User: The target is a glutaredoxin from Alphaproteobacteria: MANIEVYTTPFCPFCHRAKSLLESKGVSFTEIDVMMEPAKRSEMRERAGGRNTVPQVFIDGRHIGGCDDLTALDRAGGLDPLLGPQE

The starting nanobody, numbered sequentially rather than by an antibody scheme, is: EVQLVESGGGVVQPGRSLRLSCAASGFTFSSYSMHWVRQAPGKGLEWIGNIDEYGTTKYNPSLKSLVTISRDDSTNTLYLQMNSLRAEDTAIYYCARMDSYTYELDYWGKGTLVTVSS

Computed backbone of the complex, before any changes:
Amino acid sequence: MANIEVYTTPFCPFCHRAKSLLESKGVSFTEIDVMMEPAKRSEMRERAGGRNTVPQVFIDGRHIGGCDDLTALDRAGGLDPLLGPQE
Amino acid sequence: EVQLVESGGGVVQPGRSLRLSCAASGFTFSSYSMHWVRQAPGKGLEWIGNIDEYGTTKYNPSLKSLVTISRDDSTNTLYLQMNSLRAEDTAIYYCARMDSYTYELDYWGKGTLVTVSS
């Protein structure tokens, strides 16, 4: 239901943690690998308010932030409402 | 300034082996994960593998049995050993440094051409 996009690289531990959290919620997400994709890196930076780190998480186009931001949102009870019904 | 210079490319016959080198300067080589990437004519970039600052290697699963990556921190040199070369291994081979903060390949060499031809 929610459109979830995660910018990642294969070697980033925080990327694995962010993906694991989303997987634990039973949701699907699009993974955008930026390791060798300069255009995708620029897209991430522009959408993330200038942040150049991975991961960067977007839900229905809203910038959630990195792994710590996603985790904090979940702990505050704010993540599940954004994810909507399970698919 | 960060510089990466690949060498060792050339024309080789199918079935042969070839070792590529990448000379690094302008940064603390031993502190970075280093990567090999190739680009065949008319194709996109294909990641070959890496070796991290601790010497741990990871490889593209499709190439795993054909390549070995090593590093010599005393000479600031990255190596790619390629075995059983095939015509489809014809490509420009690049070495690249991974940024330890962003995990992106931020500096690339100019590449060295490997042509596998009988």

Model: All structures and effects on binding here are a prediction model's presumably reasonable guesses, not measurements.

User: The first step is M98→Y + Y103→F, both in the binder's CDR3. What happens?

Model: The variant is less likely to bind, by the model. Beforehand, M98 rests against target F11, and Y103 covers target T9, F11, C12, P13 and V54. Afterward the binder has no reliable placement, so neither the bulkier ring nor the missing hydroxyl can be singled out.

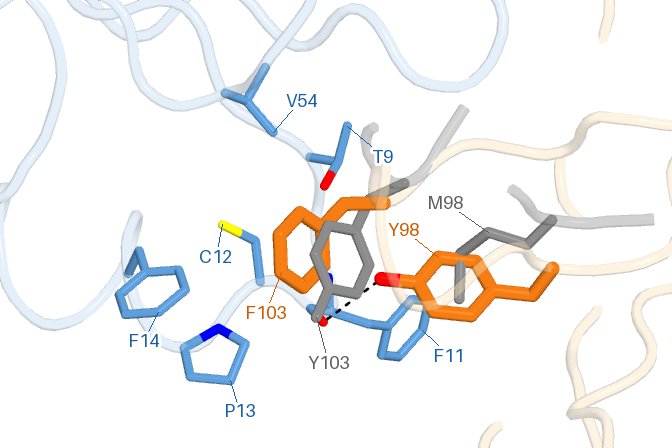
M98→Y + Y103→F near target T9, F11, C12 and P13, with old side chains gray, new ones orange and target residues blue. Here and below, any dashes link polar atoms that lie close in one sampled model; a bond that most other predictions lack is treated as absent in the text.

User: What about T102→G + E104→L, in the same loop?

Model: Binding is predicted to be less likely than for the start. T102 originally touches target N52, and E104 forms a salt bridge with target R41. Glycine may loosen the loop, and leucine cannot pair with a charge, but the new pose is too uncertain to confirm either explanation.

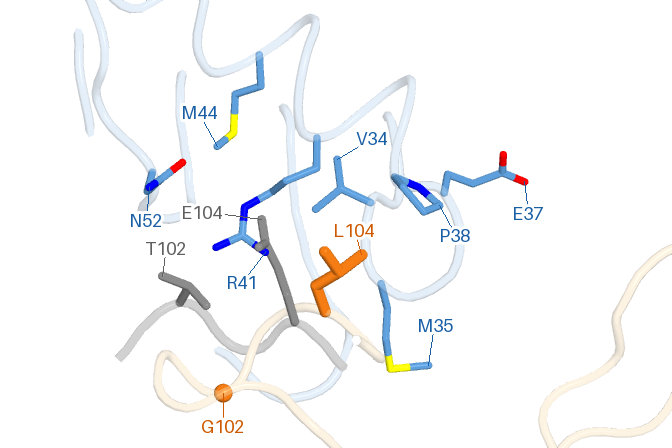
T102→G + E104→L with target V34, R41 and N52.

User: And M98→F + Y103→M?

Model: The model makes this design far less likely to bind. Both original residues touch target F11, and the edits exchange the places of a flexible chain and an aromatic ring. No dependable pose emerges, suggesting that hydrophobic character alone is not enough here.

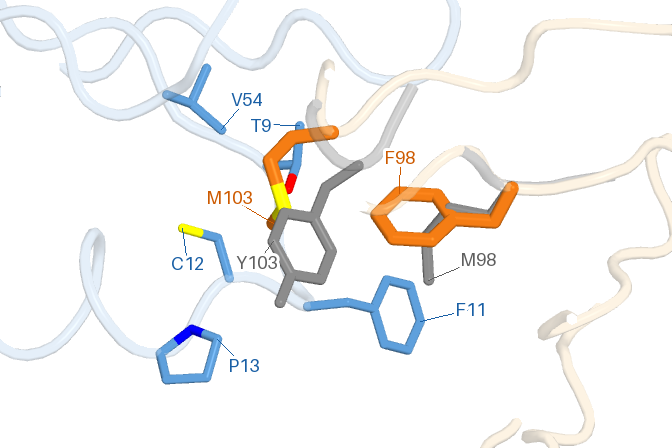
M98→F + Y103→M, overlaid on the earlier pose, with target F11, C12 and P13.

User: How does Y103→T + L105→N fare?

Model: It is less likely to bind, by the model. In the starting CDR3, L105 lies against target M35 and M36, and its backbone hydrogen-bonds to that of M35. Polar asparagine probably suits those methionines poorly, but the ring at 103 goes too, and the new arrangement is unresolved.

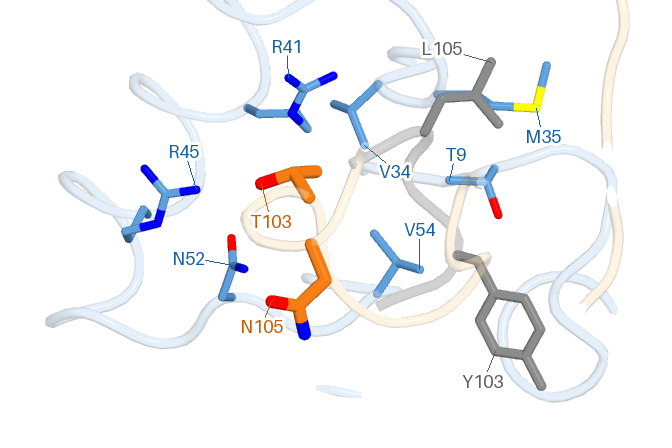
Y103→T + L105→N, overlaid on the earlier pose, with target T9, M35 and V54.

User: What does Y103→V do alone?

Model: It lowers the predicted likelihood of binding. Short, branched valine presumably cannot span the surface that tyrosine covers around target F11 and P13, although the model cannot say where it ends up.

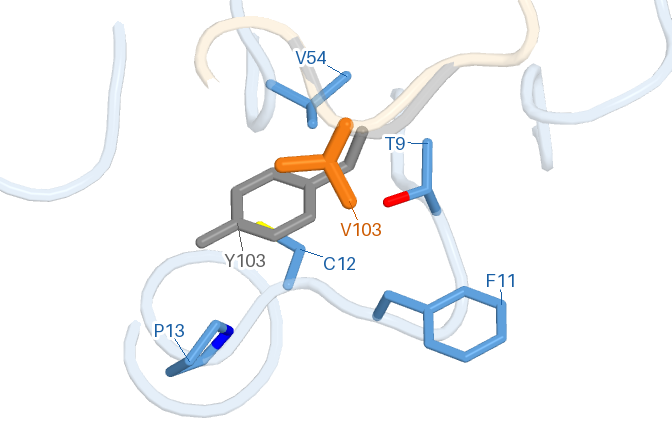
Y103→V with target T9, F11, C12, P13 and V54.

User: And L105→E alone?

Model: By the model, binding becomes less likely. The edit puts a charge where leucine meets target M35 and M36, and the pose becomes uncertain. Glutamate could still make the backbone hydrogen bond, so the likelier problem is burying a carboxylate against nonpolar side chains.

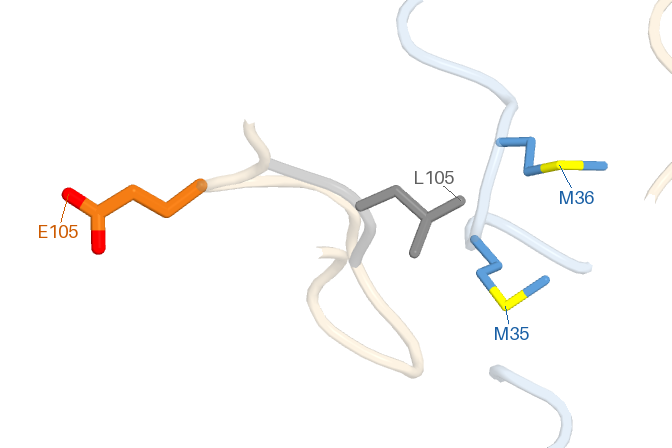
L105→E, overlaid on the earlier pose, with target M35 and M36.

User: What comes of H35→Y + K58→G, in CDR1 and CDR2 respectively?

Model: This variant also comes out less likely to bind. Binder H35 and K58 both border target F11. Tyrosine might crowd that ring, while glycine removes a side chain beside it, but there is no trustworthy new structure to tell which matters.

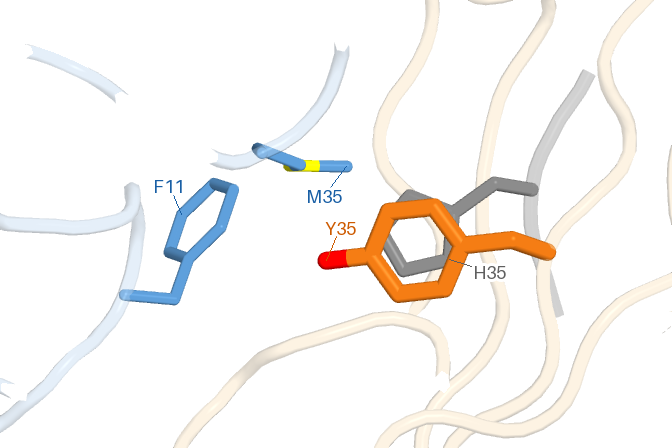
H35→Y with target F11 and M35.

User: How about N50→F in CDR2 + Y101→H in CDR3?

Model: The prediction is that it is less likely to bind, so the start remains the best design so far. N50 touches target F11 and Y101 touches target T53, while their replacements cannot be placed with confidence. Crowding around F11 is plausible, though neither edit is isolated.

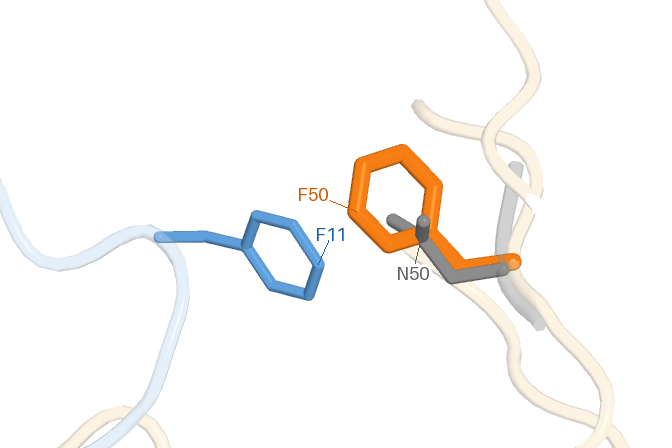
N50→F with target F11.

User: What happens with Y101→N + Y103→F?

Model: It is about as likely to bind as the start, by the model, and is not carried forward. N101 gives up the contact with target T53, while F103 keeps target T9, F11, C12 and P13 but loses V54. The ring at 101 and the hydroxyl at 103 thus seem dispensable, which casts suspicion on M98→Y in the first step.

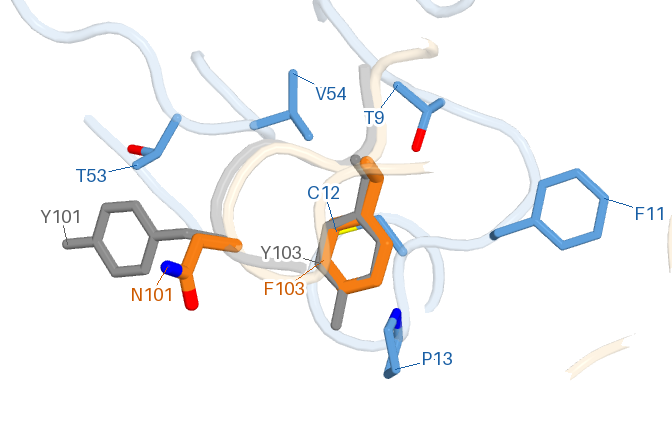
Y101→N + Y103→F with target F11, P13, T53 and V54.

User: And E104→Q?

Model: This design is more likely to bind, by the model, and becomes the best design so far. Glutamine still lies against target R41 but forms no salt bridge, and binder Y101 leaves target T53. Those losses do not explain the gain. Perhaps a neutral amide costs less to withdraw from water than a carboxylate.

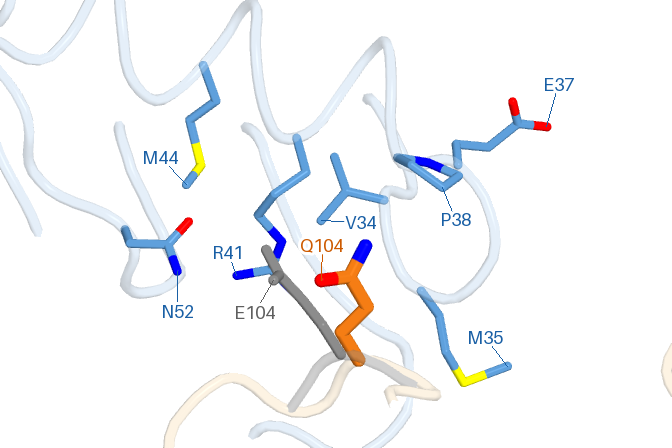
E104→Q with target V34, R41 and M44.

User: Building on that, what does K58→I + Q104→M do?

Model: It raises the predicted likelihood of binding, and both edits are kept. M104 holds on to target R41 and also reaches target V34, whereas I58 only grazes target F11, where lysine made fuller contact. Binder T102 also loses a backbone hydrogen bond that it makes to R41 in the Q104 design. The added nonpolar contact may help, but the credit cannot be divided between the edits.

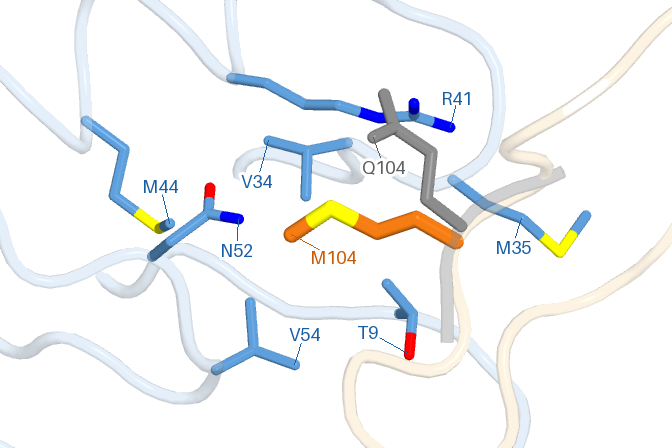
Q104→M with target V34, R41 and M44.

User: What about L105→V + D106→N, in CDR3?

Model: The model rates it far less likely to bind than the best design so far, and finds no convincing pose. L105 supplies packing against target M35 and M36 and the backbone bond to M35, while D106 has no consistent contact. Valine may reach too short or disturb that backbone, though D106 could matter indirectly through loop shape.

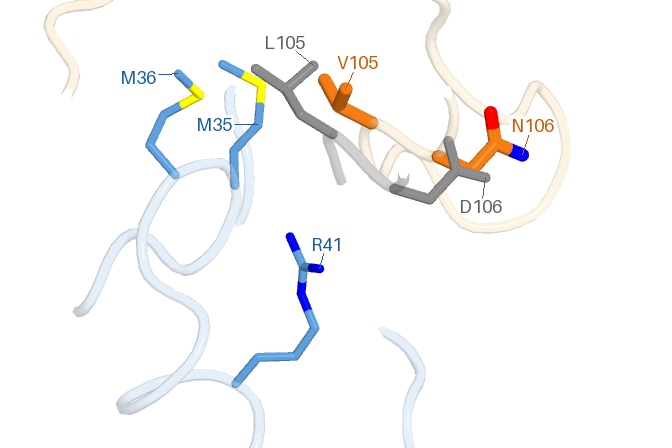
L105→V + D106→N with target M35, M36 and R41.

User: How does Y101→R + M104→W turn out?

Model: It is far more likely to bind, by the model, and both edits enter the best design so far. Where methionine touches target V34 and R41, tryptophan adds target T9, M35, M44 and N52, while binder Y103 stops packing against T9. The broad indole appears to fill a partly nonpolar hollow, and its flat face is well suited to lying along an arginine. Position 101 has no stable contact before or after, so W104 is the likelier cause.

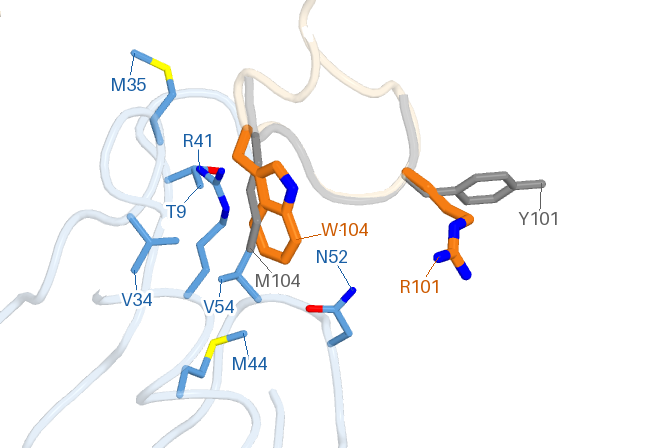
Y101→R + M104→W with target T9, V34, M35, R41, M44 and N52.

User: What if W104→E restores the original residue?

Model: Predicted binding becomes far less likely. The salt bridge to target R41 returns, as do binder T102's backbone bond to R41 and binder Y103's packing against target T9. Yet glutamate itself touches only R41. With binder R101 unchanged, this isolates tryptophan's contribution and suggests that broad packing outweighs the charge pair.

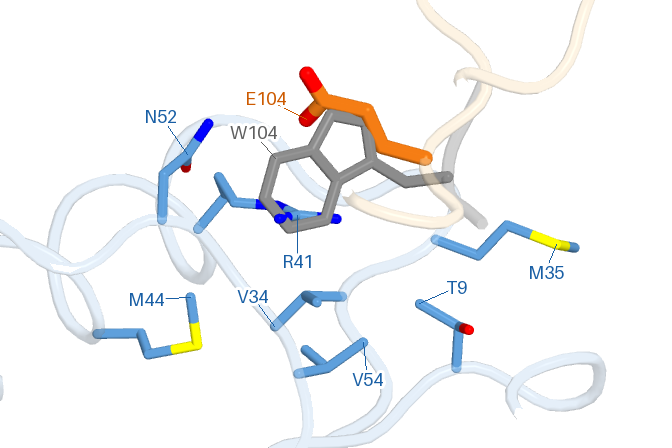
W104→E with target V34, M35, R41 and M44.

User: And W104→F?

Model: That too is far less likely to bind, by the model. Phenylalanine retains target T9, V34 and R41 but misses M35, M44 and N52. Being aromatic is apparently insufficient without the reach of tryptophan's fused rings.

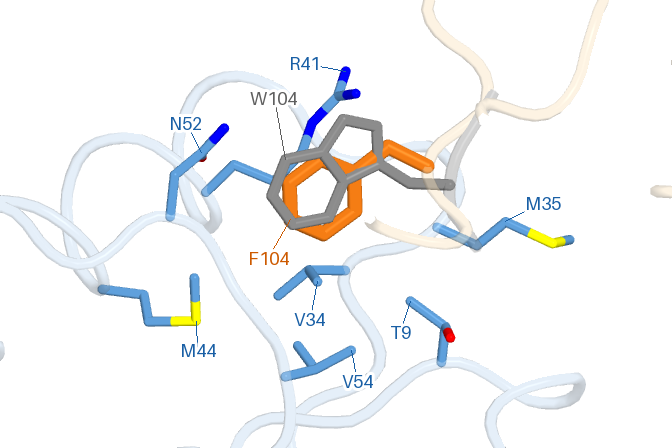
W104→F with target T9, V34, R41 and M44.

User: What does M98→F do on its own?

Model: The model judges the result far less likely to bind. Both methionine and phenylalanine touch target F11, so the contacts do not explain the drop. A flexible chain may fit around F11 better than a rigid ring does.

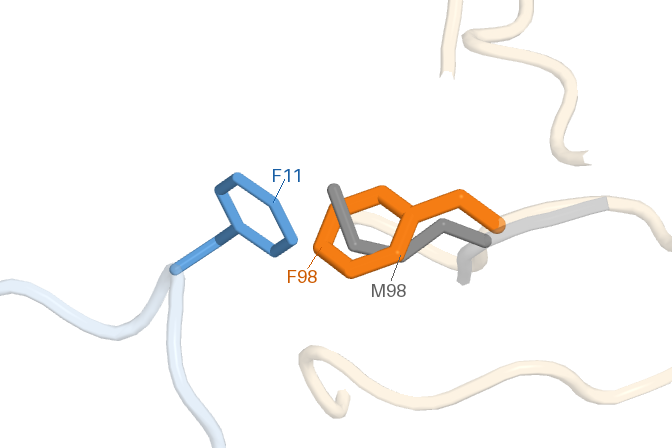
M98→F with target F11.

User: And M98→W + L105→D?

Model: Binding is far less likely, by the model, with no reliable placement. A large ring replaces the methionine beside target F11, and a charge replaces the leucine against target M35 and M36. Each resembles an unfavorable single edit, so either or both could be responsible.

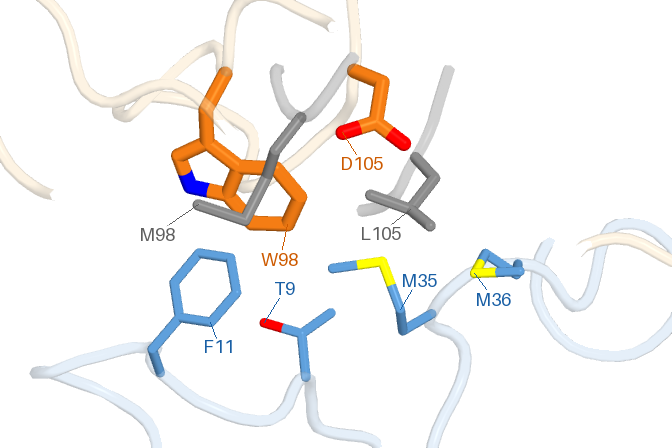
M98→W + L105→D with target F11, M35 and M36.

User: Which design is best overall?

Model: The one carrying K58→I + Y101→R + E104→W. By the model, it is far more likely to bind than the start, and its interface is predicted with confidence. Its sequence is: EVQLVESGGGVVQPGRSLRLSCAASGFTFSSYSMHWVRQAPGKGLEWIGNIDEYGTTIYNPSLKSLVTISRDDSTNTLYLQMNSLRAEDTAIYYCARMDSRTYWLDYWGKGTLVTVSS

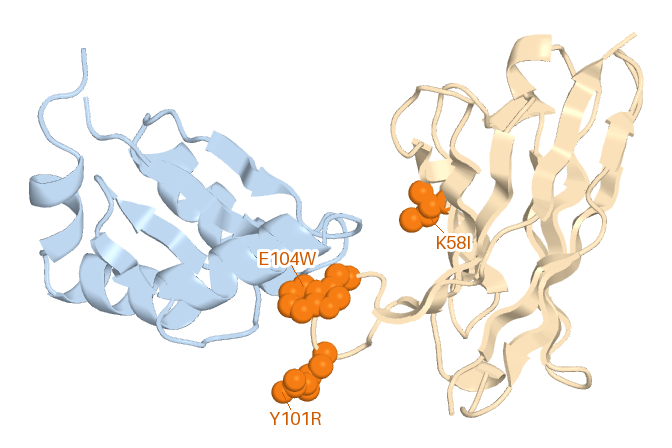
The whole final complex, with the target pale blue, the binder pale orange and the changed side chains I58, R101 and W104 as orange spheres.

User: What does this target want from a binder?

Model: The predictions favor closely fitted, largely nonpolar packing, led by CDR3. Binder position 104 does best with tryptophan, spanning target T9, V34, M35, R41, M44 and N52. Position 103 favors an aromatic ring over target F11, C12 and P13. In the final design this tyrosine also makes a backbone hydrogen bond with target T9, though phenylalanine seems tolerated in the starting design. Position 105 favors leucine, which pairs its backbone with target M35 and joins binder framework residues V37, L45, W47 and W108 around target M36. Position 98 favors methionine, which surrounds target F11 together with binder H35, W47 and N50.

The predictions argue against rings at 98, non-aromatic residues at 103, acidic residues at 105, and trading tryptophan at 104 for a smaller ring or a salt bridge. Shortening 105 and enlarging binder 35 or 50 also look unfavorable, though that evidence comes only from paired edits.